Client: The target is a DUF3630 domain-containing protein from Pseudomonas: MKNKIPPSELSIEKMHSGRSCLNLTSSVDWECFPDYADFILELLGGSIISKSDGADVRIWEVLIDNEYFFLAFDDFPVMITLESKSPQGDDYLPAFKALLVEKS

The starting antibody Fv is: VH: QVQLVQSGAEVKKPGSSVKVSCKASGYTSTKEYIHWVRQAPGQGLEWMGIILLGVDYEYYNQRFKGRVTITADESTSTAYMELSSLRSEDTAVYYCARSVGLYGDFDYWGQGTLVTVSS VL: DIVMTQTPLSLSVTPGQPASISCRSSQSLVNSVGNNLLHWYLQKPGQSPQLLIYKASNRASGVPDRFSGSGSGTDFTLKISRVEAEDVGVYYCMQSPLMPRTFGQGTKLEIK

Computed backbone of the complex, before any changes:
Amino acid sequence: MKNKIPPSELSIEKMHSGRSCLNLTSSVDWECFPDYADFILELLGGSIISKSDGADVRIWEVLIDNEYFFLAFDDFPVMITLESKSPQGDDYLPAFKALLVEKS
Amino acid sequence: QVQLVQSGAEVKKPGSSVKVSCKASGYTSTKEYIHWVRQAPGQGLEWMGIILLGVDYEYYNQRFKGRVTITADESTSTAYMELSSLRSEDTAVYYCARSVGLYGDFDYWGQGTLVTVSS
Amino acid sequence: DIVMTQTPLSLSVTPGQPASISCRSSQSLVNSVGNNLLHWYLQKPGQSPQLLIYKASNRASGVPDRFSGSGSGTDFTLKISRVEAEDVGVYYCMQSPLMPRTFGQGTKLEIK
């Protein structure tokens, strides 16, 4: 069972762009990211639109409740985040955090 | 078919609180939001806040400055709106309404609850 | 807060004639997927509001096709091609992409 969502790791931060992101976990590695992404998207009712894998990051565009987000893996330091792309997405992140806490 | 049934009319004194209930039935989505909207006599519609049923998520119109509290009871599928420190200008019909998704339209509305605040 | 401005505030329409209601927002209502999150409600006398048009141009279930919505960005219009007696009430637009949700002032439609 690698796909746990400990409530203490879920946090919302403002990115430099001014958009918000939801930090999900630092406990899932590069190779487990696809399974973790499927797990998160099933819980949130989302789908994958596109996948972009670079040398040290994975940035997957996802659609949840008619808003686009980036579900991102960063390898330094290891972190998986759900990044908002809009003001509406910013406001979704607290609701998504609450859903993830309840369903985990 | 979704149905929203609200508690009955209330008469309150200034400075007191009121708690209006909204029981949801017939819904089939796990992402249903309940909104609260009020309408003073002869006036338009004013959005008060939102709750996502079944989880700890709510958001309030800052215009009410912490006087409004929205809660839910998962076991009865009931949302509640409590408005404290009542004033005569809080006299209004209070509606609950549903959306699917945070930014959805309000496709079902409760019947409304008249709250009268009089000295 | 997003200001929603409806014009006119009152309409008196002969049965069978068209009606048009404008709603303007102080900011764009387009979301990231390109939807205009502007909705129209009708409140008939003594009733709760009911959904008429969602996402600017989509009729809600059971709404007659004489009702149509159009517009994008900040300018939106509700049209009734042929007004009937049952159309009497107050029409409200609402924006949903921004917190808090805000409504227009309402447009009262009367027959005469």

How does it sit on the target?

Consultant: Every structure and outcome here is a computed prediction, not a measurement. H: and L: mark the heavy and light chains, each numbered sequentially, and target residues have no prefix.

In CDR-H2, H:L52, H:V55 and H:Y57 lie along a helix from P94 to E102. From CDR-H3, H:L102 and H:Y103 meet Q88, D91 and Y92, while H:K31 forms a salt bridge with D65. In CDR-L1, L:N31, L:S32 and L:V33 cover N66 to Y68, and L:P97 in CDR-L3 touches Q88.

Client: What happens with L:N31A and L:S32F? Both original residues hydrogen-bond to E67, and to the backbones of N66 and Y68 respectively.

Consultant: That design ranks lower than the start, our baseline, and has no reliable pose. Neither new side chain can hydrogen-bond, which may explain the drop.

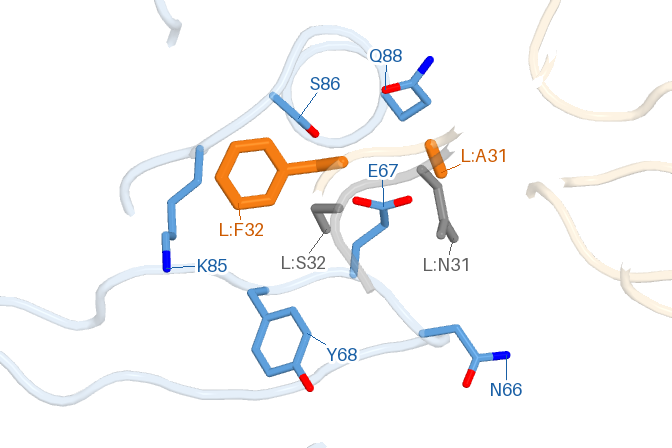
L:N31A and L:S32F near N66, E67 and Y68, with old side chains gray, new ones orange and target residues blue. The close-ups each come from a single predicted structure, whose polar contacts are dashed; only those that persist from model to model count as bonds in the text.

Client: And H:G54H with L:V33M? The glycine grazes E102, and the valine rests against N66 and Y68.

Consultant: It ranks lower, and its placement is uncertain. Both changes add bulk, so either could crowd the interface.

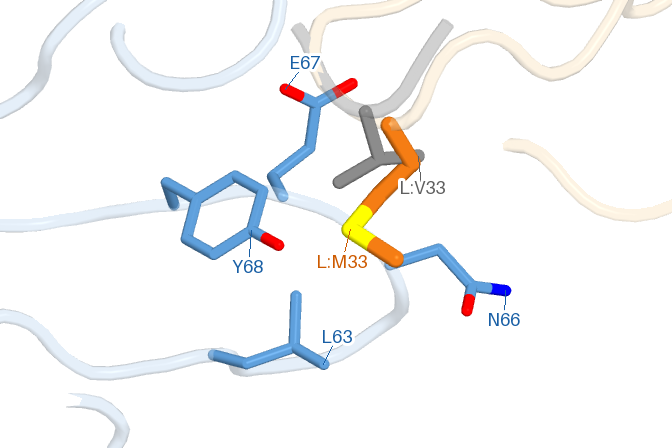
L:V33M beside L63, N66 and Y68.

Client: What about L:S32R alone, replacing the serine that bonds to E67 and Y68?

Consultant: Lower, with no dependable contacts to read. Arginine could in principle pair with E67, but is perhaps too long for this spot.

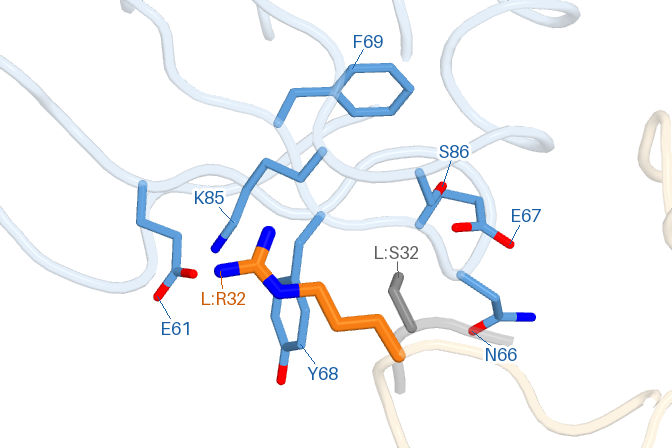
L:S32R overlaid on the baseline pose near E61, E67 and Y68.

Client: H:V55 nestles against A98, L99 and E102. How does H:V55M fare?

Consultant: It ranks below the baseline, without a settled pose. Compact valine probably fits this helix face better than long, flexible methionine.

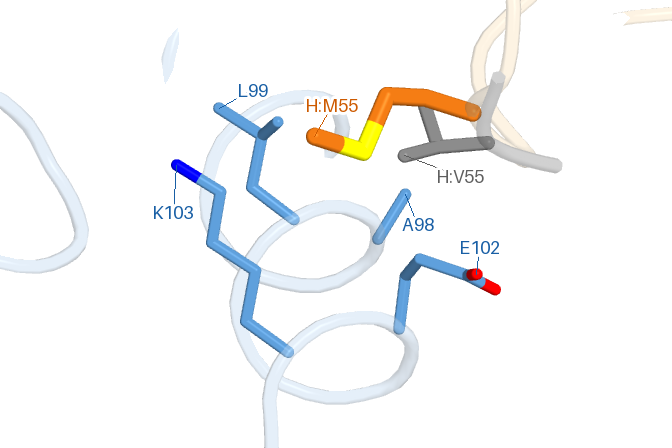
H:V55M overlaid on the baseline pose by A98, L99 and E102.

Client: Take H:L102I with L:N31R. The leucine lies against D91 and Y92, its backbone bonding to Y92, and the asparagine bonds to N66 and E67.

Consultant: The pair ranks lower and cannot be placed reliably. Isoleucine's different branching or arginine's length might disturb the fit, but their effects are inseparable here.

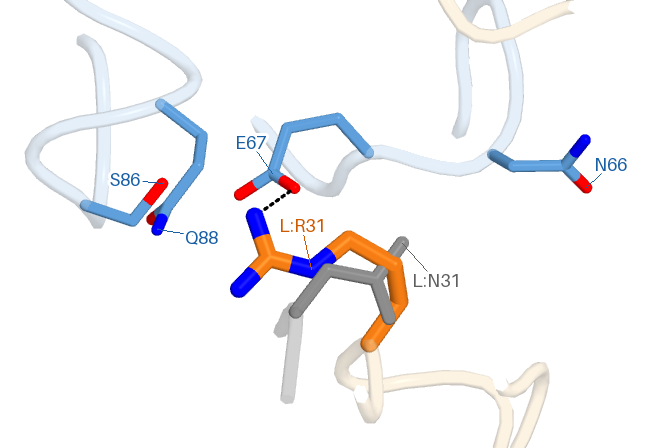
L:N31R near N66, E67 and Q88.

Client: What does L:S32I do, at the serine bonded to E67 and Y68?

Consultant: It too ranks lower, leaving the pose unresolved. Like arginine, isoleucine adds bulk and removes the hydroxyl, suggesting that a small polar residue suits this site.

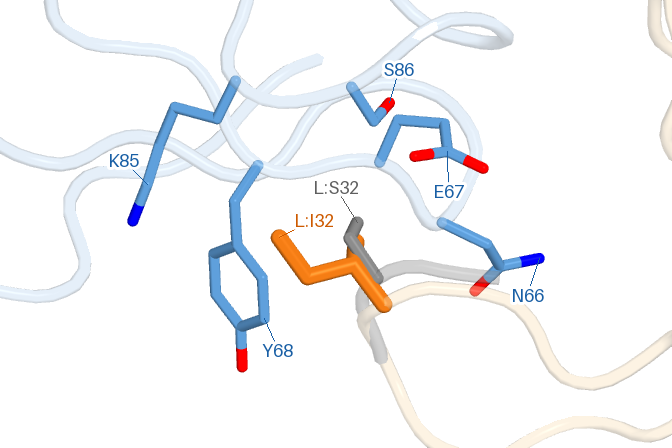
L:S32I next to E67 and Y68.

Client: H:T30 only brushes K103. What about H:T30P?

Consultant: The ranking is about level, so the baseline stays. Proline makes no lasting contact, and H:K31 stops packing against L44. Those contacts seem to matter little.

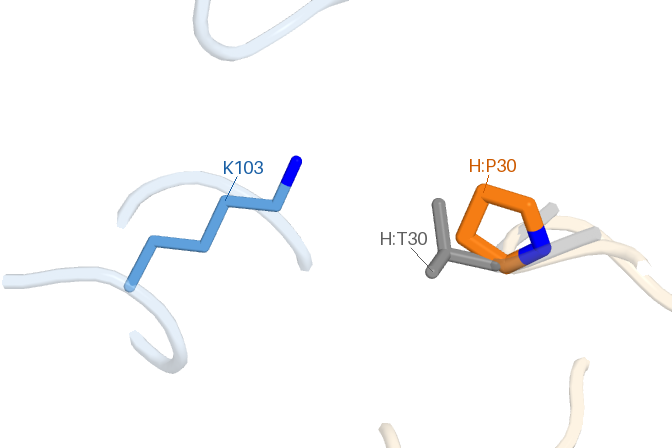
H:T30P near K103.

Client: And H:G101N with L:V33W? The glycine skims Y92, and the valine sits on N66 and Y68.

Consultant: This ranks lower, with no trustworthy pose. Either larger side chain may lack room.

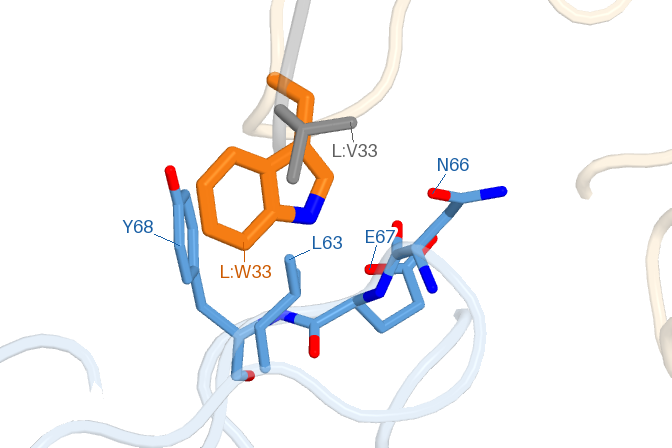
L:V33W overlaid on the baseline pose beside L63, N66 and Y68.

Client: What about H:Y103S with L:N35G? The tyrosine packs against Q88 and Y92 and hydrogen-bonds to D91 and the Q88 backbone. The asparagine has no consistent target contact.

Consultant: This design ranks far higher, and both changes enter the baseline. H:S103 hydrogen-bonds to Y92, while L:G35 makes no steady contact. Elsewhere, L:S32 gains packing against E67 and Y68, and L:V33 reaches L63. H:K31 loses its packing with L44, H:L102 its backbone bond to Y92, and L:N31 its bond to N66.

Smaller side chains may let CDR-L1 settle closer to the target's strands, though neither change can be credited alone.

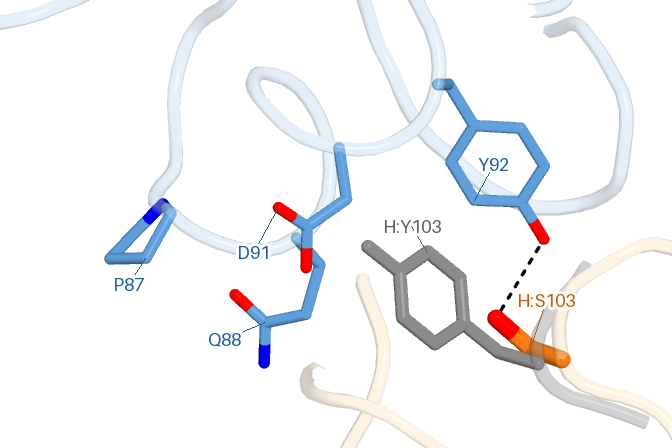
H:Y103S among Q88, D91 and Y92.

Client: From there, how about L:V33L and L:M99K? The valine touches L63, N66 and Y68. The methionine leans on D91 and bonds to it through its own backbone.

Consultant: They rank far lower, and no clear pose emerges. Lysine might seem suited to acidic D91, but it could pack poorly there, or leucine could overfill the valine's space.

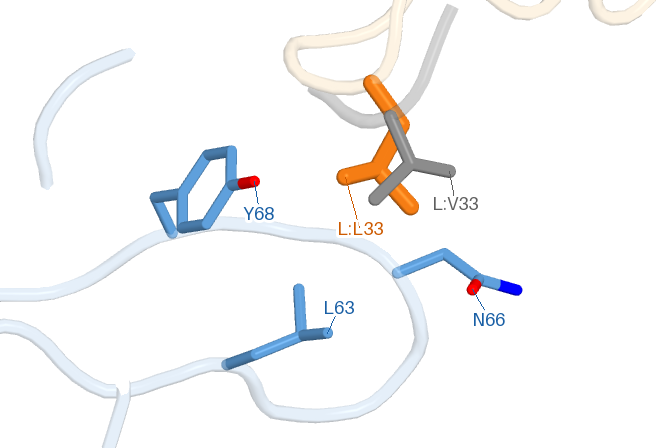
L:V33L by L63, N66 and Y68.

Client: And L:M99L alone, at that same D91 contact?

Consultant: It ranks higher and joins the baseline. Leucine keeps both the backbone bond and the packing, so the contacts don't explain the gain. Its lower flexibility may help.

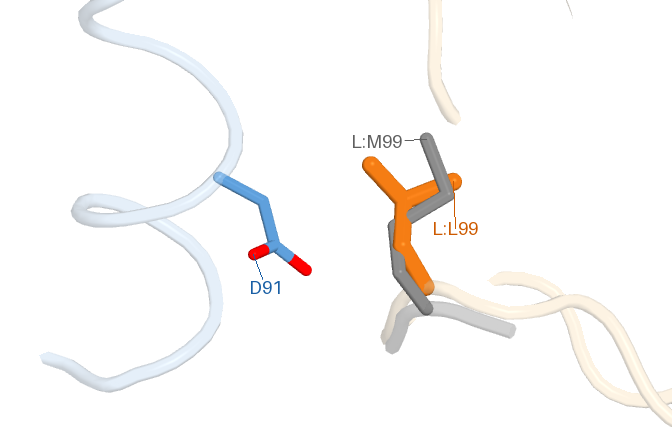
L:M99L beside D91.

Client: H:S103 hydrogen-bonds to Y92. What does H:S103D do?

Consultant: The ranking hardly moves, and serine stays. Aspartate also bonds to Y92, so either short polar residue appears to serve.

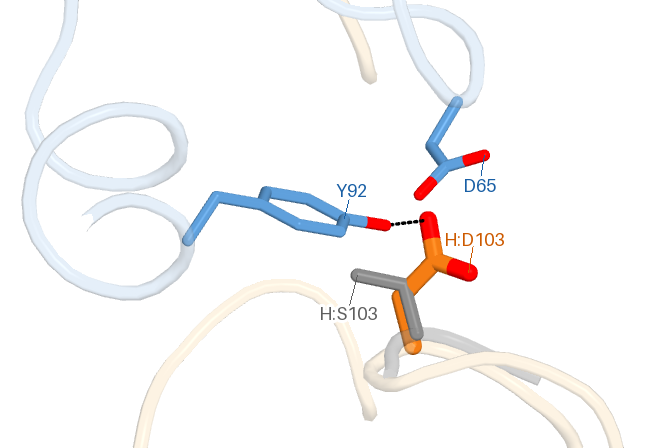
H:S103D near D65 and Y92.

Client: Consider H:K31T with H:Y57E. The lysine pairs with D65 and bonds to the L44 backbone, and the tyrosine covers P94 and A95.

Consultant: That ranks far below the baseline, with no reliable placement. Threonine cannot form the salt bridge, and glutamate brings charge to a nonpolar patch on an acidic target. Either could be responsible.

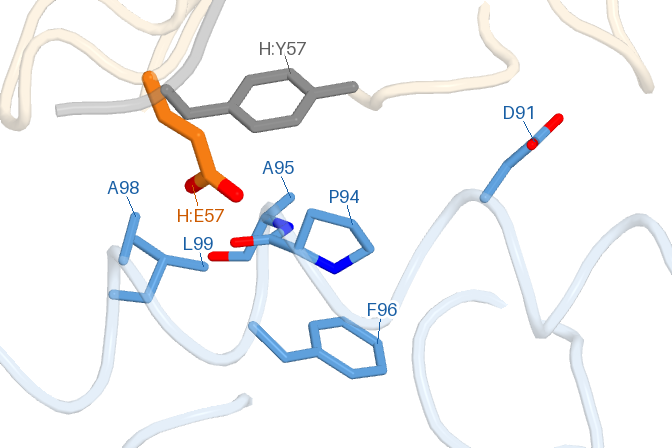
H:Y57E overlaid on the baseline pose near D91, P94 and A95.

Client: What of H:L102D with L:S32F? The leucine contacts D91 and Y92, while the serine bonds to E67 and fits against it and Y68.

Consultant: The result ranks far lower, its pose uncertain. Aspartate may repel D91, and phenylalanine may crowd the strand.

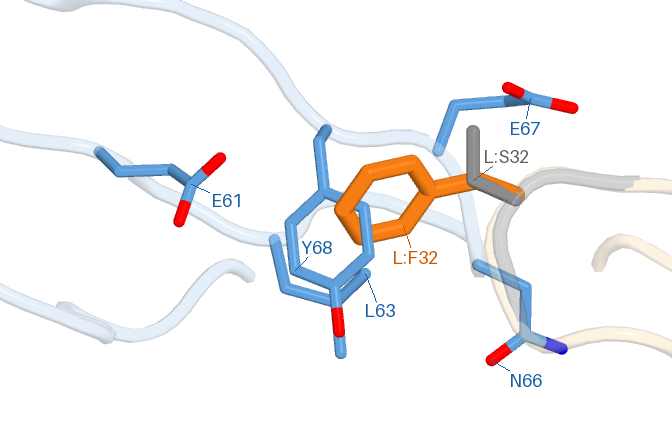
L:S32F overlaid on the baseline pose near L63, E67 and Y68.

Client: And H:T30V with H:Y57W? The threonine now has no stable contact, and the tyrosine lies over P94 and A95.

Consultant: They rank far lower, with no dependable structure. Since H:T30 tolerates proline in the starting design, I suspect the larger tryptophan ring, though no design isolates it.

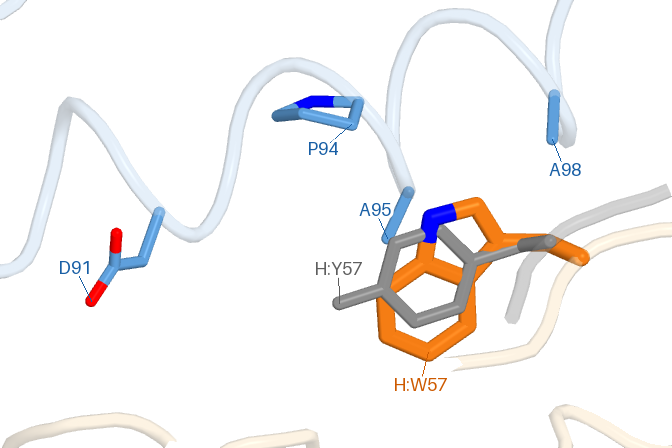
H:Y57W by P94, A95 and A98.

Client: How does L:S32F fare by itself, where serine meets E67 and Y68?

Consultant: It ranks far lower and yields no convincing pose, probably through added bulk and the lost hydroxyl. Because this change alone causes a large drop, its earlier pairings say little about L:N31A or H:L102D.

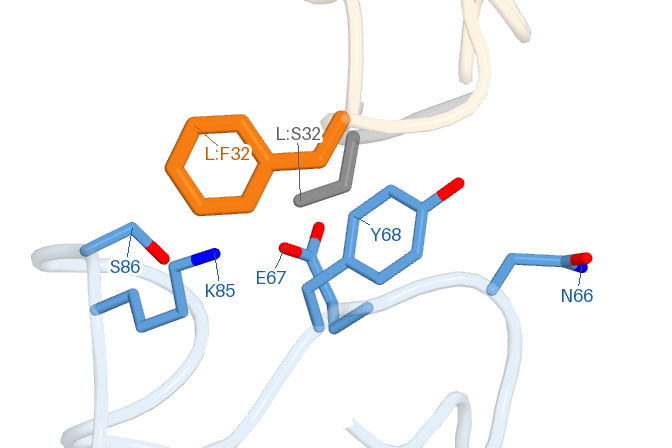
L:S32F beside N66, E67 and Y68.

Client: Which design is best overall?

Consultant: The one carrying H:Y103S, L:N35G and L:M99L. It ranks far higher than the start, with moderate confidence in its predicted interface.

Its sequence is: VH: QVQLVQSGAEVKKPGSSVKVSCKASGYTSTKEYIHWVRQAPGQGLEWMGIILLGVDYEYYNQRFKGRVTITADESTSTAYMELSSLRSEDTAVYYCARSVGLSGDFDYWGQGTLVTVSS VL: DIVMTQTPLSLSVTPGQPASISCRSSQSLVNSVGGNLLHWYLQKPGQSPQLLIYKASNRASGVPDRFSGSGSGTDFTLKISRVEAEDVGVYYCMQSPLLPRTFGQGTKLEIK

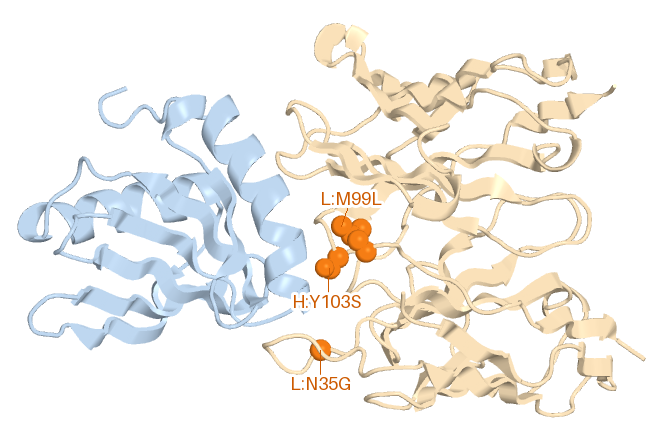
The whole final complex, with the target pale blue, the binder pale orange and side chains that differ from the start as orange spheres.

Client: So what does this target want from a binder?

Consultant: The predictions favor compact side chains at the target's strands. The clearest case is L:S32, small and polar against E67 and Y68, where arginine, isoleucine and phenylalanine each rank lower. Beside it, L:V33 packs against L63 and N66 in the final design. Larger replacements there rank lower, though always alongside another change.

Along the helix, they favor hydrophobic packing: H:L52 on L99, H:V55 rather than methionine on A98, L99 and E102, H:Y57 on P94 and A95, and H:L102 on D91 and Y92. L:L98 covers P87 and Q88, and L:L99 is preferred to methionine at D91. A short polar residue at H:103 bonds to Y92, favored in company with L:G35, and positively charged H:K31 pairs with D65.

Above all, they discourage bulk at L:S32. Putting acidic residues at H:Y57 or H:L102, enlarging H:Y57 or removing the H:K31 charge also looks risky, but that caution rests on paired changes.